# Reading a nanobody interface on TsaE

A leucine in a loop just ahead of a helix is the landmark of this site on TsaE, a tRNA threonylcarbamoyladenosine biosynthesis protein. The starting binder, a 125-residue nanobody, reached it with both CDR2 and CDR3.

Target sequence: MVIDSSGTLDTSRTAHDLAKTIIEKPLKNRAVVVALEGELGAGKTTFVQAFAKTLGVQETLTSPTFVILKHYTLHATRYANLVHIDAYRLKDHIELEKLGIKNLVANPCNIILIEWADRVREILPEDTIYIQMDHIDEKTRKISINQL

Starting nanobody: EVQLVESGGGLVQAGGSLRLFCAASGFTLAGYSVAWLRQAPGKRREWVAYITPFGVPFYADSVRDRFTISRDNAKNTVSLQMNSLKPEDTAIYFCAANMFIVVGPGLREGLFDHWGQGTQVTVSS

Predicted structure:
């Protein structure tokens, strides 16, 4: 990992730091769920791509808006899968239940990354890591992480 | 009530070292980003060091390689080790905190919700 201790903090670095924190902790008895929320254009795509890259995913992640859910196999960590979910087009949490979210959450080897999680909050575990990304100005963003 | 209290300031000769502490009461610092800012006489308050909840430090160019910010979540404190001090480091030093991470070039005093009252550092020639 390259740390720029004298440079400008960016979204990719924050995503890297979170991913590192997750993989360095012992496995829990269920999946780690990460929920991205916040303003359009606040850097969520950059966050998702850096997060996945830190986990060892080689593909460029794109939001699975139309297919709702994509799996990525992980090889370099104790976690086996990254599950990327885009809840933007979901009417409610029932559609996510039909996709097997409960089984995905029950698996401690999964990291589950959910965009637009507002639509499905009520079915997410109580230990979900919520990330809120908003603008401060044109060049400055804020990232709030509720479960740290 | 949320409270930050700075300590460790004082008079030191140029080239010397000093360590500042910021202690929180009424809340747990572990989830907060914390900055040290300073205000020299007749100047605007400027940030000098910043540490994320992940423990990752960032520094203003003027103090890079001389100052080290660190956090001790068990003691609910953040510290600033200041080495190779120069007369231009003379200022009141403030500890400030917020519950988010600032990304990009716009780190500034207006972004912090909680402030200490400051501790004086004076570096003599």
């Amino acid at each position: 990992m390259v740390i720029d201790s004298s440079g400008t903090l960016d979204t990719s670095r924050t995503a890297h730091d979170l991913a590192k924190t997750i993989i360095e902790k012992p496995l829990k008895n269920r999946a780690v769920v990460v929920a991205l929320e916040g303003e359009l254009g606040a850097g969520k795509t950059t966050f998702v791509q850096a997060f996945a890259k830190t986990l060892g995913v080689q593909e460029t992640l794109t939001s699975p808006t139309f297919v709702i859910l994509k799996h990525y196999t992980l090889h370099a960590t104790r976690y086996a899968n990254l599950v990327h979910i885009d809840a933007y087009r979901l009417k409610d949490h029932i559609e996510l239940e039909k996709l097997g979210i409960k089984n995905l959450v029950a698996n401690p080897c999964n990291i589950i990354l959910i965009e637009w999680a507002d639509r499905v909050r009520e079915i997410l575990p109580e230990d979900t890591i919520y990330i809120q990304m908003d603008h401060i100005d044109e060049k400055t963003r804020k990232i709030s992480i509720n479960q740290l | 009530e949320v409270q930050l209290v700075e300590s460790g300031g004082g008079l030191v000769q140029a080239g010397g070292s000093l360590r500042l502490f910021c202690a929180a009461s009424g809340f747990t610092l572990a989830g907060y980003s914390v900055a040290w800012l300073r205000q020299a006489p007749g100047k605007r308050r400027e940030w000098v060091a910043y540490i994320t909840p992940f423990g990752v430090p960032f520094y203003a160019d003027s103090v890079r390689d001389r100052f080290t910010i660190s956090r001790d979540n068990a003691k609910n404190t953040v510290s600033l080790q200041m080495n190779s001090l120069k007369p231009e480091d003379t200022a009141i030093y403030f500890c400030a905190a917020n519950m988010f991470i600032v990304v990009g070039p716009g780190l500034r005093e207006g972004l912090f919700d909680h402030w200490g009252q400051g501790t004086q550092v004076t570096v003599s020639s």

That leucine is target L9. Around it, the binder's CDR2 leaned against the helix, while CDR3 paired its backbone with a target strand at R141 and I143. Numbering is sequential along each chain and follows no antibody scheme. All structures and outcomes here were computed, not measured.

## The CDR3 tip and the target helix

The first candidate carried P105A and was predicted to fall far short of the starting design. Binder P105 had rested against target K139, and with alanine the model found no reliable binding arrangement. Proline's rigid ring may have held this CDR3 turn in shape.

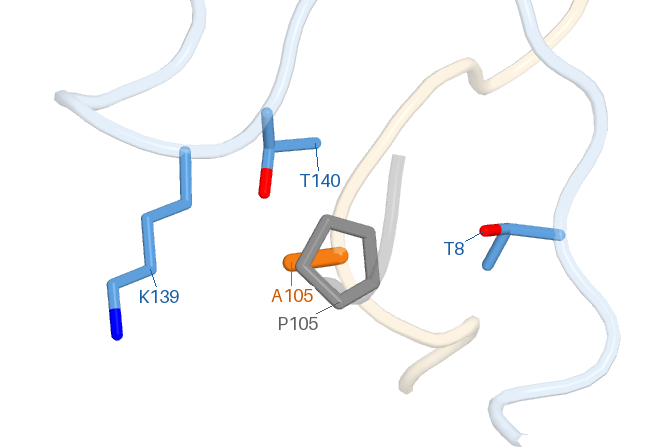
P105A near target T8, K139 and T140, with the old side chain gray, the new one orange and target residues blue. The close-ups each come from a single predicted structure, whose polar contacts are dashed; only those that persist from model to model count as bonds in the text.

The candidate combining F54W and V103N was a far weaker predicted binder. Binder F54 had nestled among target D17, L18, T21, I145 and L148, while V103 touched target L9, D10, T11 and I143. No convincing complex emerged, and either the larger ring or the polar amide could have been responsible.

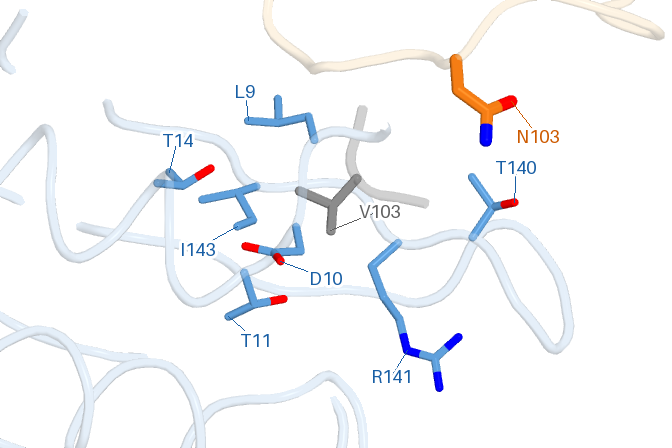
V103N laid onto the earlier design's pose, near target L9, T11, R141 and I143.

For V56T, predicted binding was higher. Valine at this CDR2 position had only grazed target I3, R13 and D17, whereas threonine packed against R13 and hydrogen-bonded to D17. A hydroxyl on a similarly sized side chain plausibly suited this charged patch. Elsewhere, binder V102 gained contact with target I136, while F54 lost target T21 and I101 lost target L9. This became the running best.

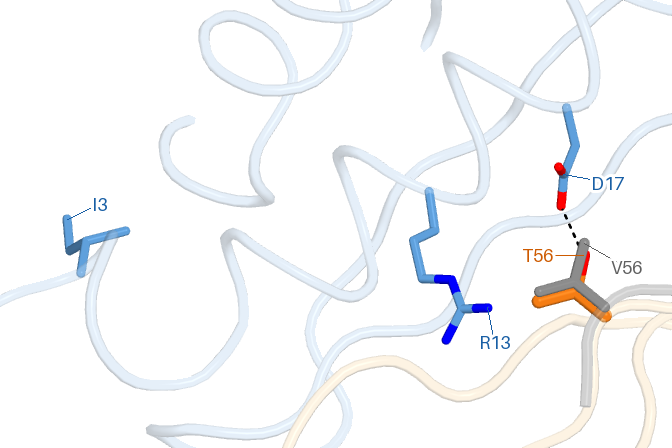
V56T beside target I3, R13 and D17.

With A30R, F58Y and V103T together, the modelled interaction gained strength. Binder R30 brushed target L148, where alanine had made no steady contact, and position 58 shifted from target D10 to T8 and L9. Binder T103, branched like valine, kept the backbone hydrogen bond to target R141 and lay against L9, D10 and I143. No single replacement could be credited, and all three were carried forward.

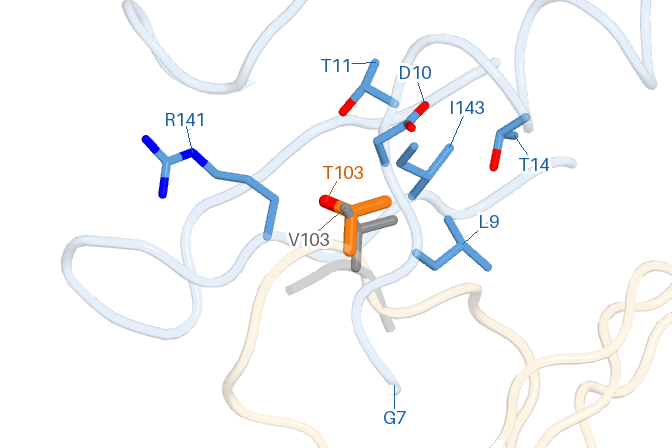
V103T among target L9, D10, T11, R141 and I143.

## CDR2 and its neighbors

Introduced together, Y50I and F54L severely compromised predicted affinity. Binder Y50 had only skimmed target L9, but F54 had sat against target D17, L18, I145 and L148. The candidate could not be placed with confidence. Losing the phenyl ring was a plausible cause, though Y50 might also have supported the binder's own loops.

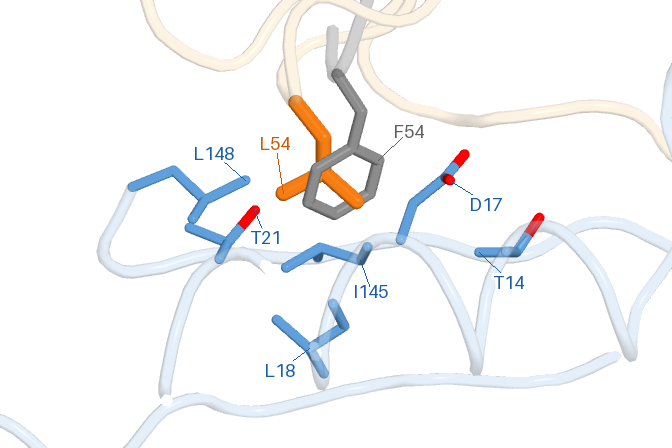
F54L facing target D17, L18, I145 and L148.

With G31A and Y59M, the modelled complex seemed about as tightly bound as the running best. Binder position 31 lost a faint contact with target L148, and M59 grazed target S5, S6 and G7, where tyrosine had grazed G7. Both positions looked peripheral, and neither replacement was kept.

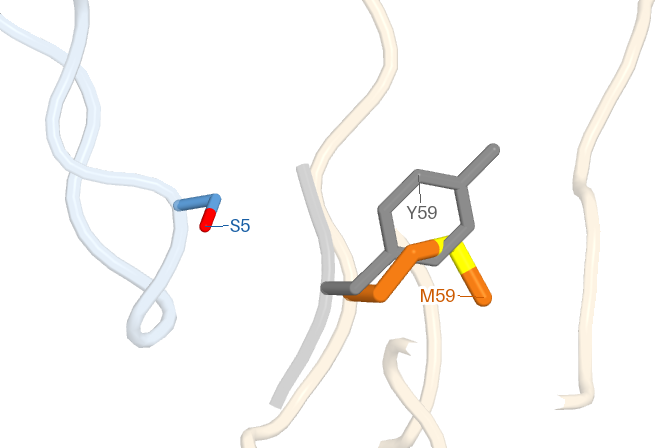
Y59M near target S5.

The binder carrying T52G was predicted to underperform the running best by a wide margin. Threonine had made only glancing contact with target L9, and glycine made no steady contact. So small a loss did not explain the drop, although glycine may have loosened CDR2.

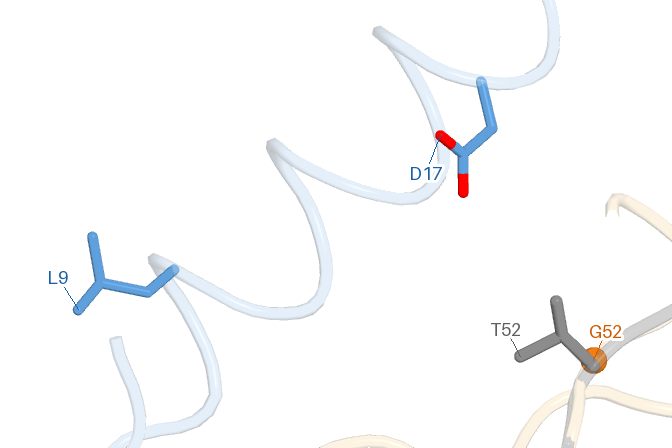
T52G near target L9 and D17.

## CDR3 along the target strands

The V102W candidate, set against the running best, was a far weaker predicted binder. Binder V102 had leaned on target I136, and tryptophan left no dependable placement. Its bulk may have crowded the neighboring backbone pairing.

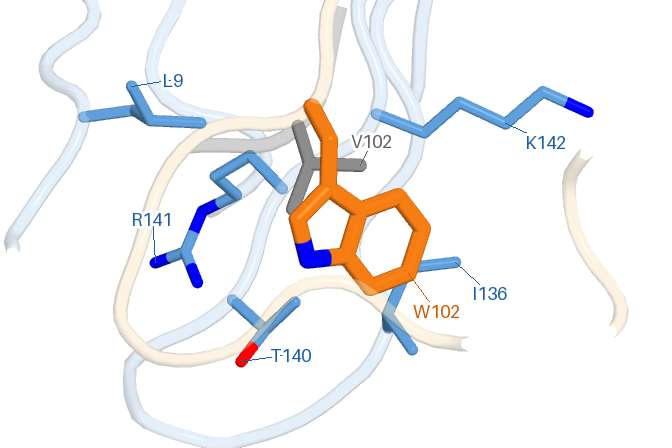
V102W near target L9, I136, R141 and K142.

For G104A with L111T, computed binding was far lower. Binder G104 had formed a backbone hydrogen bond with target L9, and L111 had covered target I136. No credible complex remained. An added methyl could have strained the turn, or the smaller, more polar threonine could have weakened hydrophobic packing.

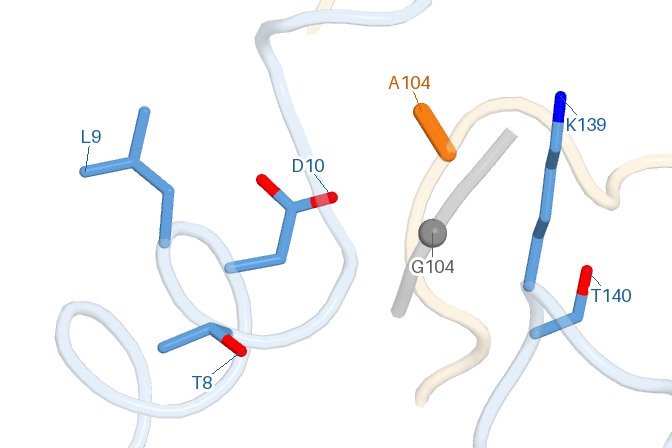
G104A near target T8, L9, D10 and K139.

## Around target L9 and out to the rim

With T56Y and Y58L, the predicted interaction gained strength over the running best. Binder Y56 gave up the hydrogen bond to target D17 but lay against both L9 and R13, while position 58 moved from target T8 and L9 to G7 and T8. An aromatic face can cover both leucine and arginine side chains, so the pair may have shared this surface better. Both replacements were kept.

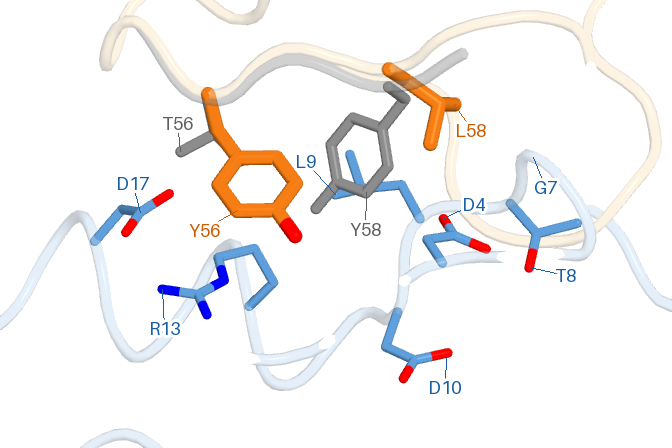
T56Y and Y58L beside target G7, T8, L9, R13 and D17.

Introduced into CDR1, G31R left predicted affinity about the same. Glycine had brushed target L148, and arginine hydrogen-bonded to the backbone of target N146. A bond at the rim may barely repay the cost of displacing water and ordering a long side chain. The running best stayed unchanged.

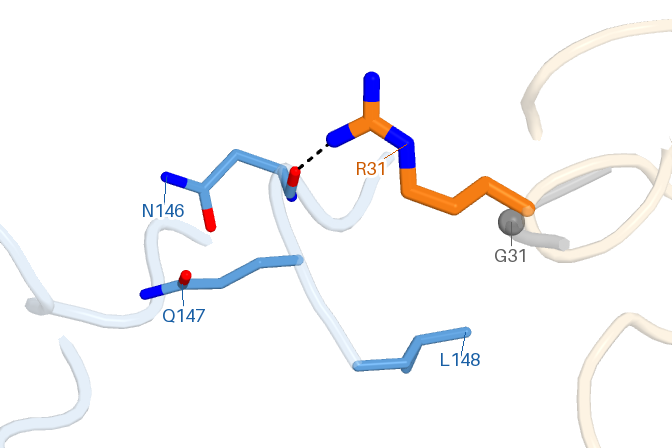
G31R near target N146, Q147 and L148.

With T52L, Y56T and T103P, the modelled complex seemed far more loosely bound. In the running best, binder T52 grazed target L9, Y56 covered target L9 and R13, and T103 hydrogen-bonded to target T11 and the R141 backbone. The candidate had no trustworthy placement. Proline lacks a backbone NH and could have broken the strand pairing, but its effect was not isolated.

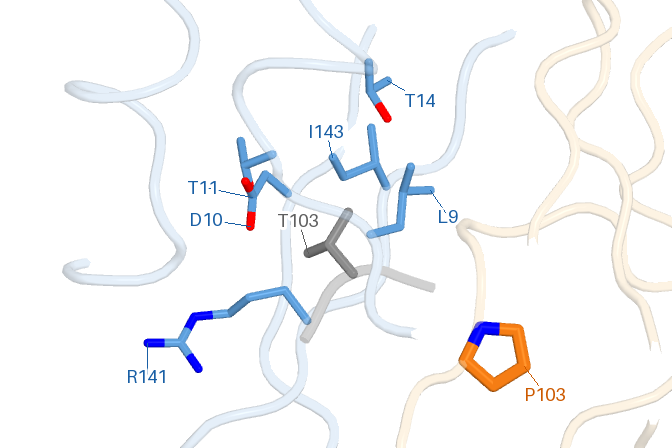
T103P laid onto the earlier design's pose, near target L9, T11, R141 and I143.

The binder carrying L58D and F100Q fell far behind the running best in predicted binding. Binder L58 had contacted target G7 and T8, and F100 had lain across target K142 and S144. The model could not settle on a complex. Both replacements traded hydrophobic surface for polar groups, which are costly to bury.

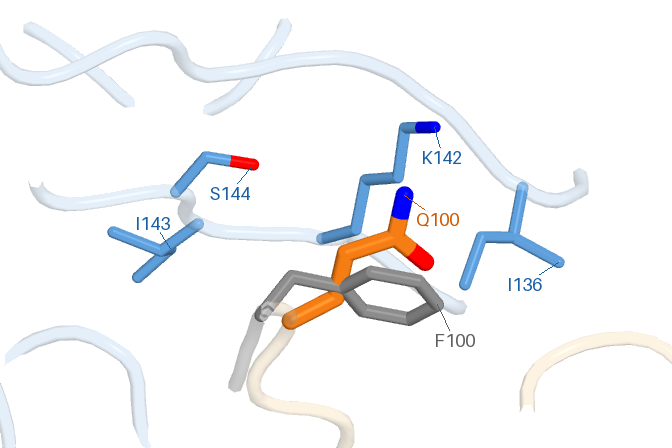
F100Q laid onto the earlier design's pose, near target I136, K142, I143 and S144.

## The CDR2 side chains facing helix and loop

The candidate with Y56T and M99N was a weaker predicted binder than the running best. Binder T56 hydrogen-bonded to target R13 and D17 but no longer covered L9, which binder Y50 now contacted. Position 99 only grazed target S144 before and after, while binder T103 lost its packing and hydrogen bond with target T11. The new bonds apparently did not offset the losses, though either replacement could have contributed.

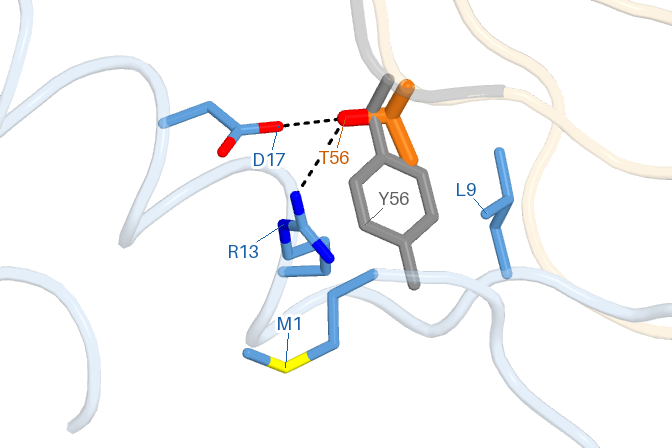
Y56T beside target L9, R13 and D17.

For F54W alone, predicted binding was lower. Tryptophan retained phenylalanine's partners, added target T14 and hydrogen-bonded to target T21, so the contacts did not explain the decline. The larger ring may have fitted less comfortably. The much steeper fall when it accompanied V103N suggested that asparagine had added harm, although the backgrounds differed.

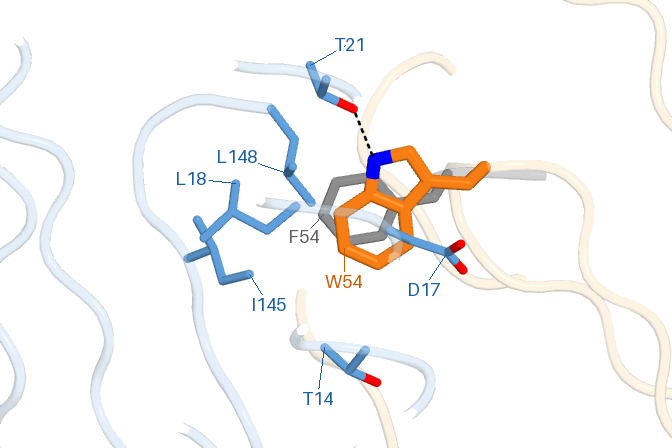
F54W among target T14, D17, L18, T21, I145 and L148.

The interaction made by the L58V candidate roughly kept its predicted strength. Valine touched target G7 and T8, as leucine had, and also reached L9. Either aliphatic side chain seemed adequate, and the running best retained leucine.

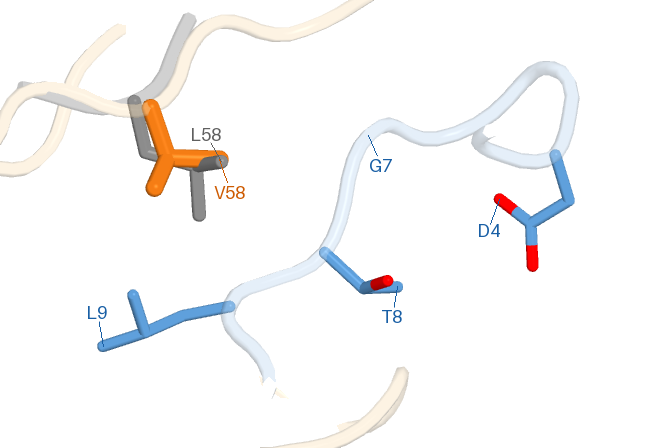
L58V beside target G7, T8 and L9.

Introduced together, Y56F, L58F and L111W sharply reduced predicted affinity. Binder Y56 had covered target L9 and R13, L58 had met target G7 and T8, and L111 had touched target I136. No reliable arrangement survived. The missing hydroxyl or either added bulk could have mattered, although earlier designs had accommodated F58.

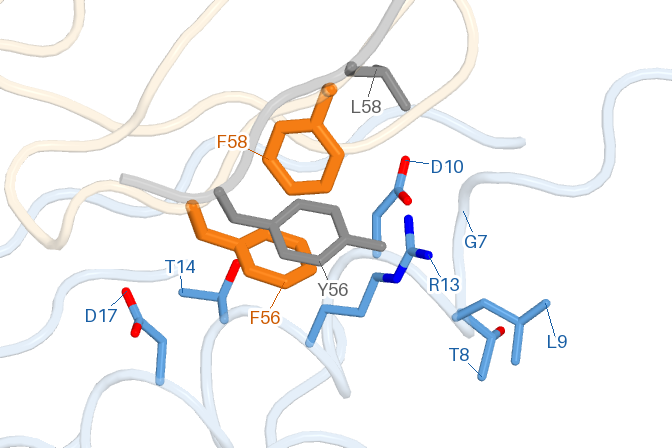
Y56F and L58F near target G7, T8, L9, R13 and D17.

## What this surface of TsaE wants

The best design overall was the candidate that introduced T56Y and Y58L. It differed from the start by A30R, V56Y, F58L and V103T, and was predicted to bind far better, with a confidently modelled interface.

Final sequence: EVQLVESGGGLVQAGGSLRLFCAASGFTLRGYSVAWLRQAPGKRREWVAYITPFGYPLYADSVRDRFTISRDNAKNTVSLQMNSLKPEDTAIYFCAANMFIVTGPGLREGLFDHWGQGTQVTVSS

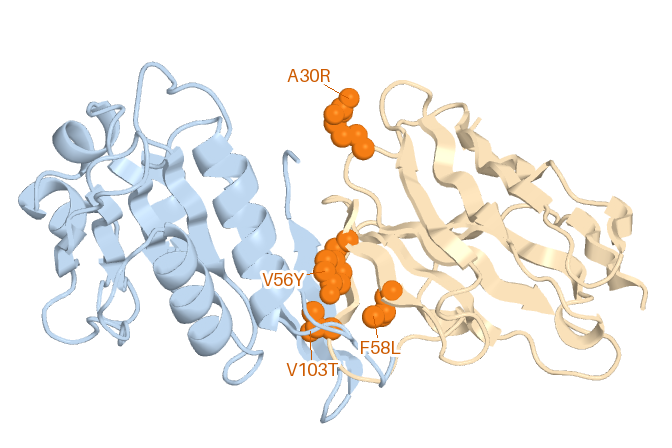
The final complex, with the target pale blue, the binder pale orange and side chains that differ from the start as orange spheres.

The predictions favored a CDR3 shaped for backbone pairing, with binder I101, T103 and G104 bonded to target I143, R141 and L9, respectively. That meant a compact valine at 102, a small branched residue at 103 and proline at 105. Keeping F100, G104 and L111 also looked prudent, though each was changed only in combination. The salt bridge from binder R108 to target D137 was never tested.

In CDR2, the predictions favored threonine over glycine at 52 and phenylalanine over tryptophan at 54, against target L18, I145 and L148. The best combination laid binder Y56 across target L9 and R13, with leucine or valine at 58 beside target G7 and T8. Binder positions 31 and 59 were tolerant.

The changes to avoid, on these predictions, were those likely to loosen the loops, crowd the paired strand or put polar groups in place of hydrophobic contacts. An extra hydrogen bond alone was no assurance of better predicted binding.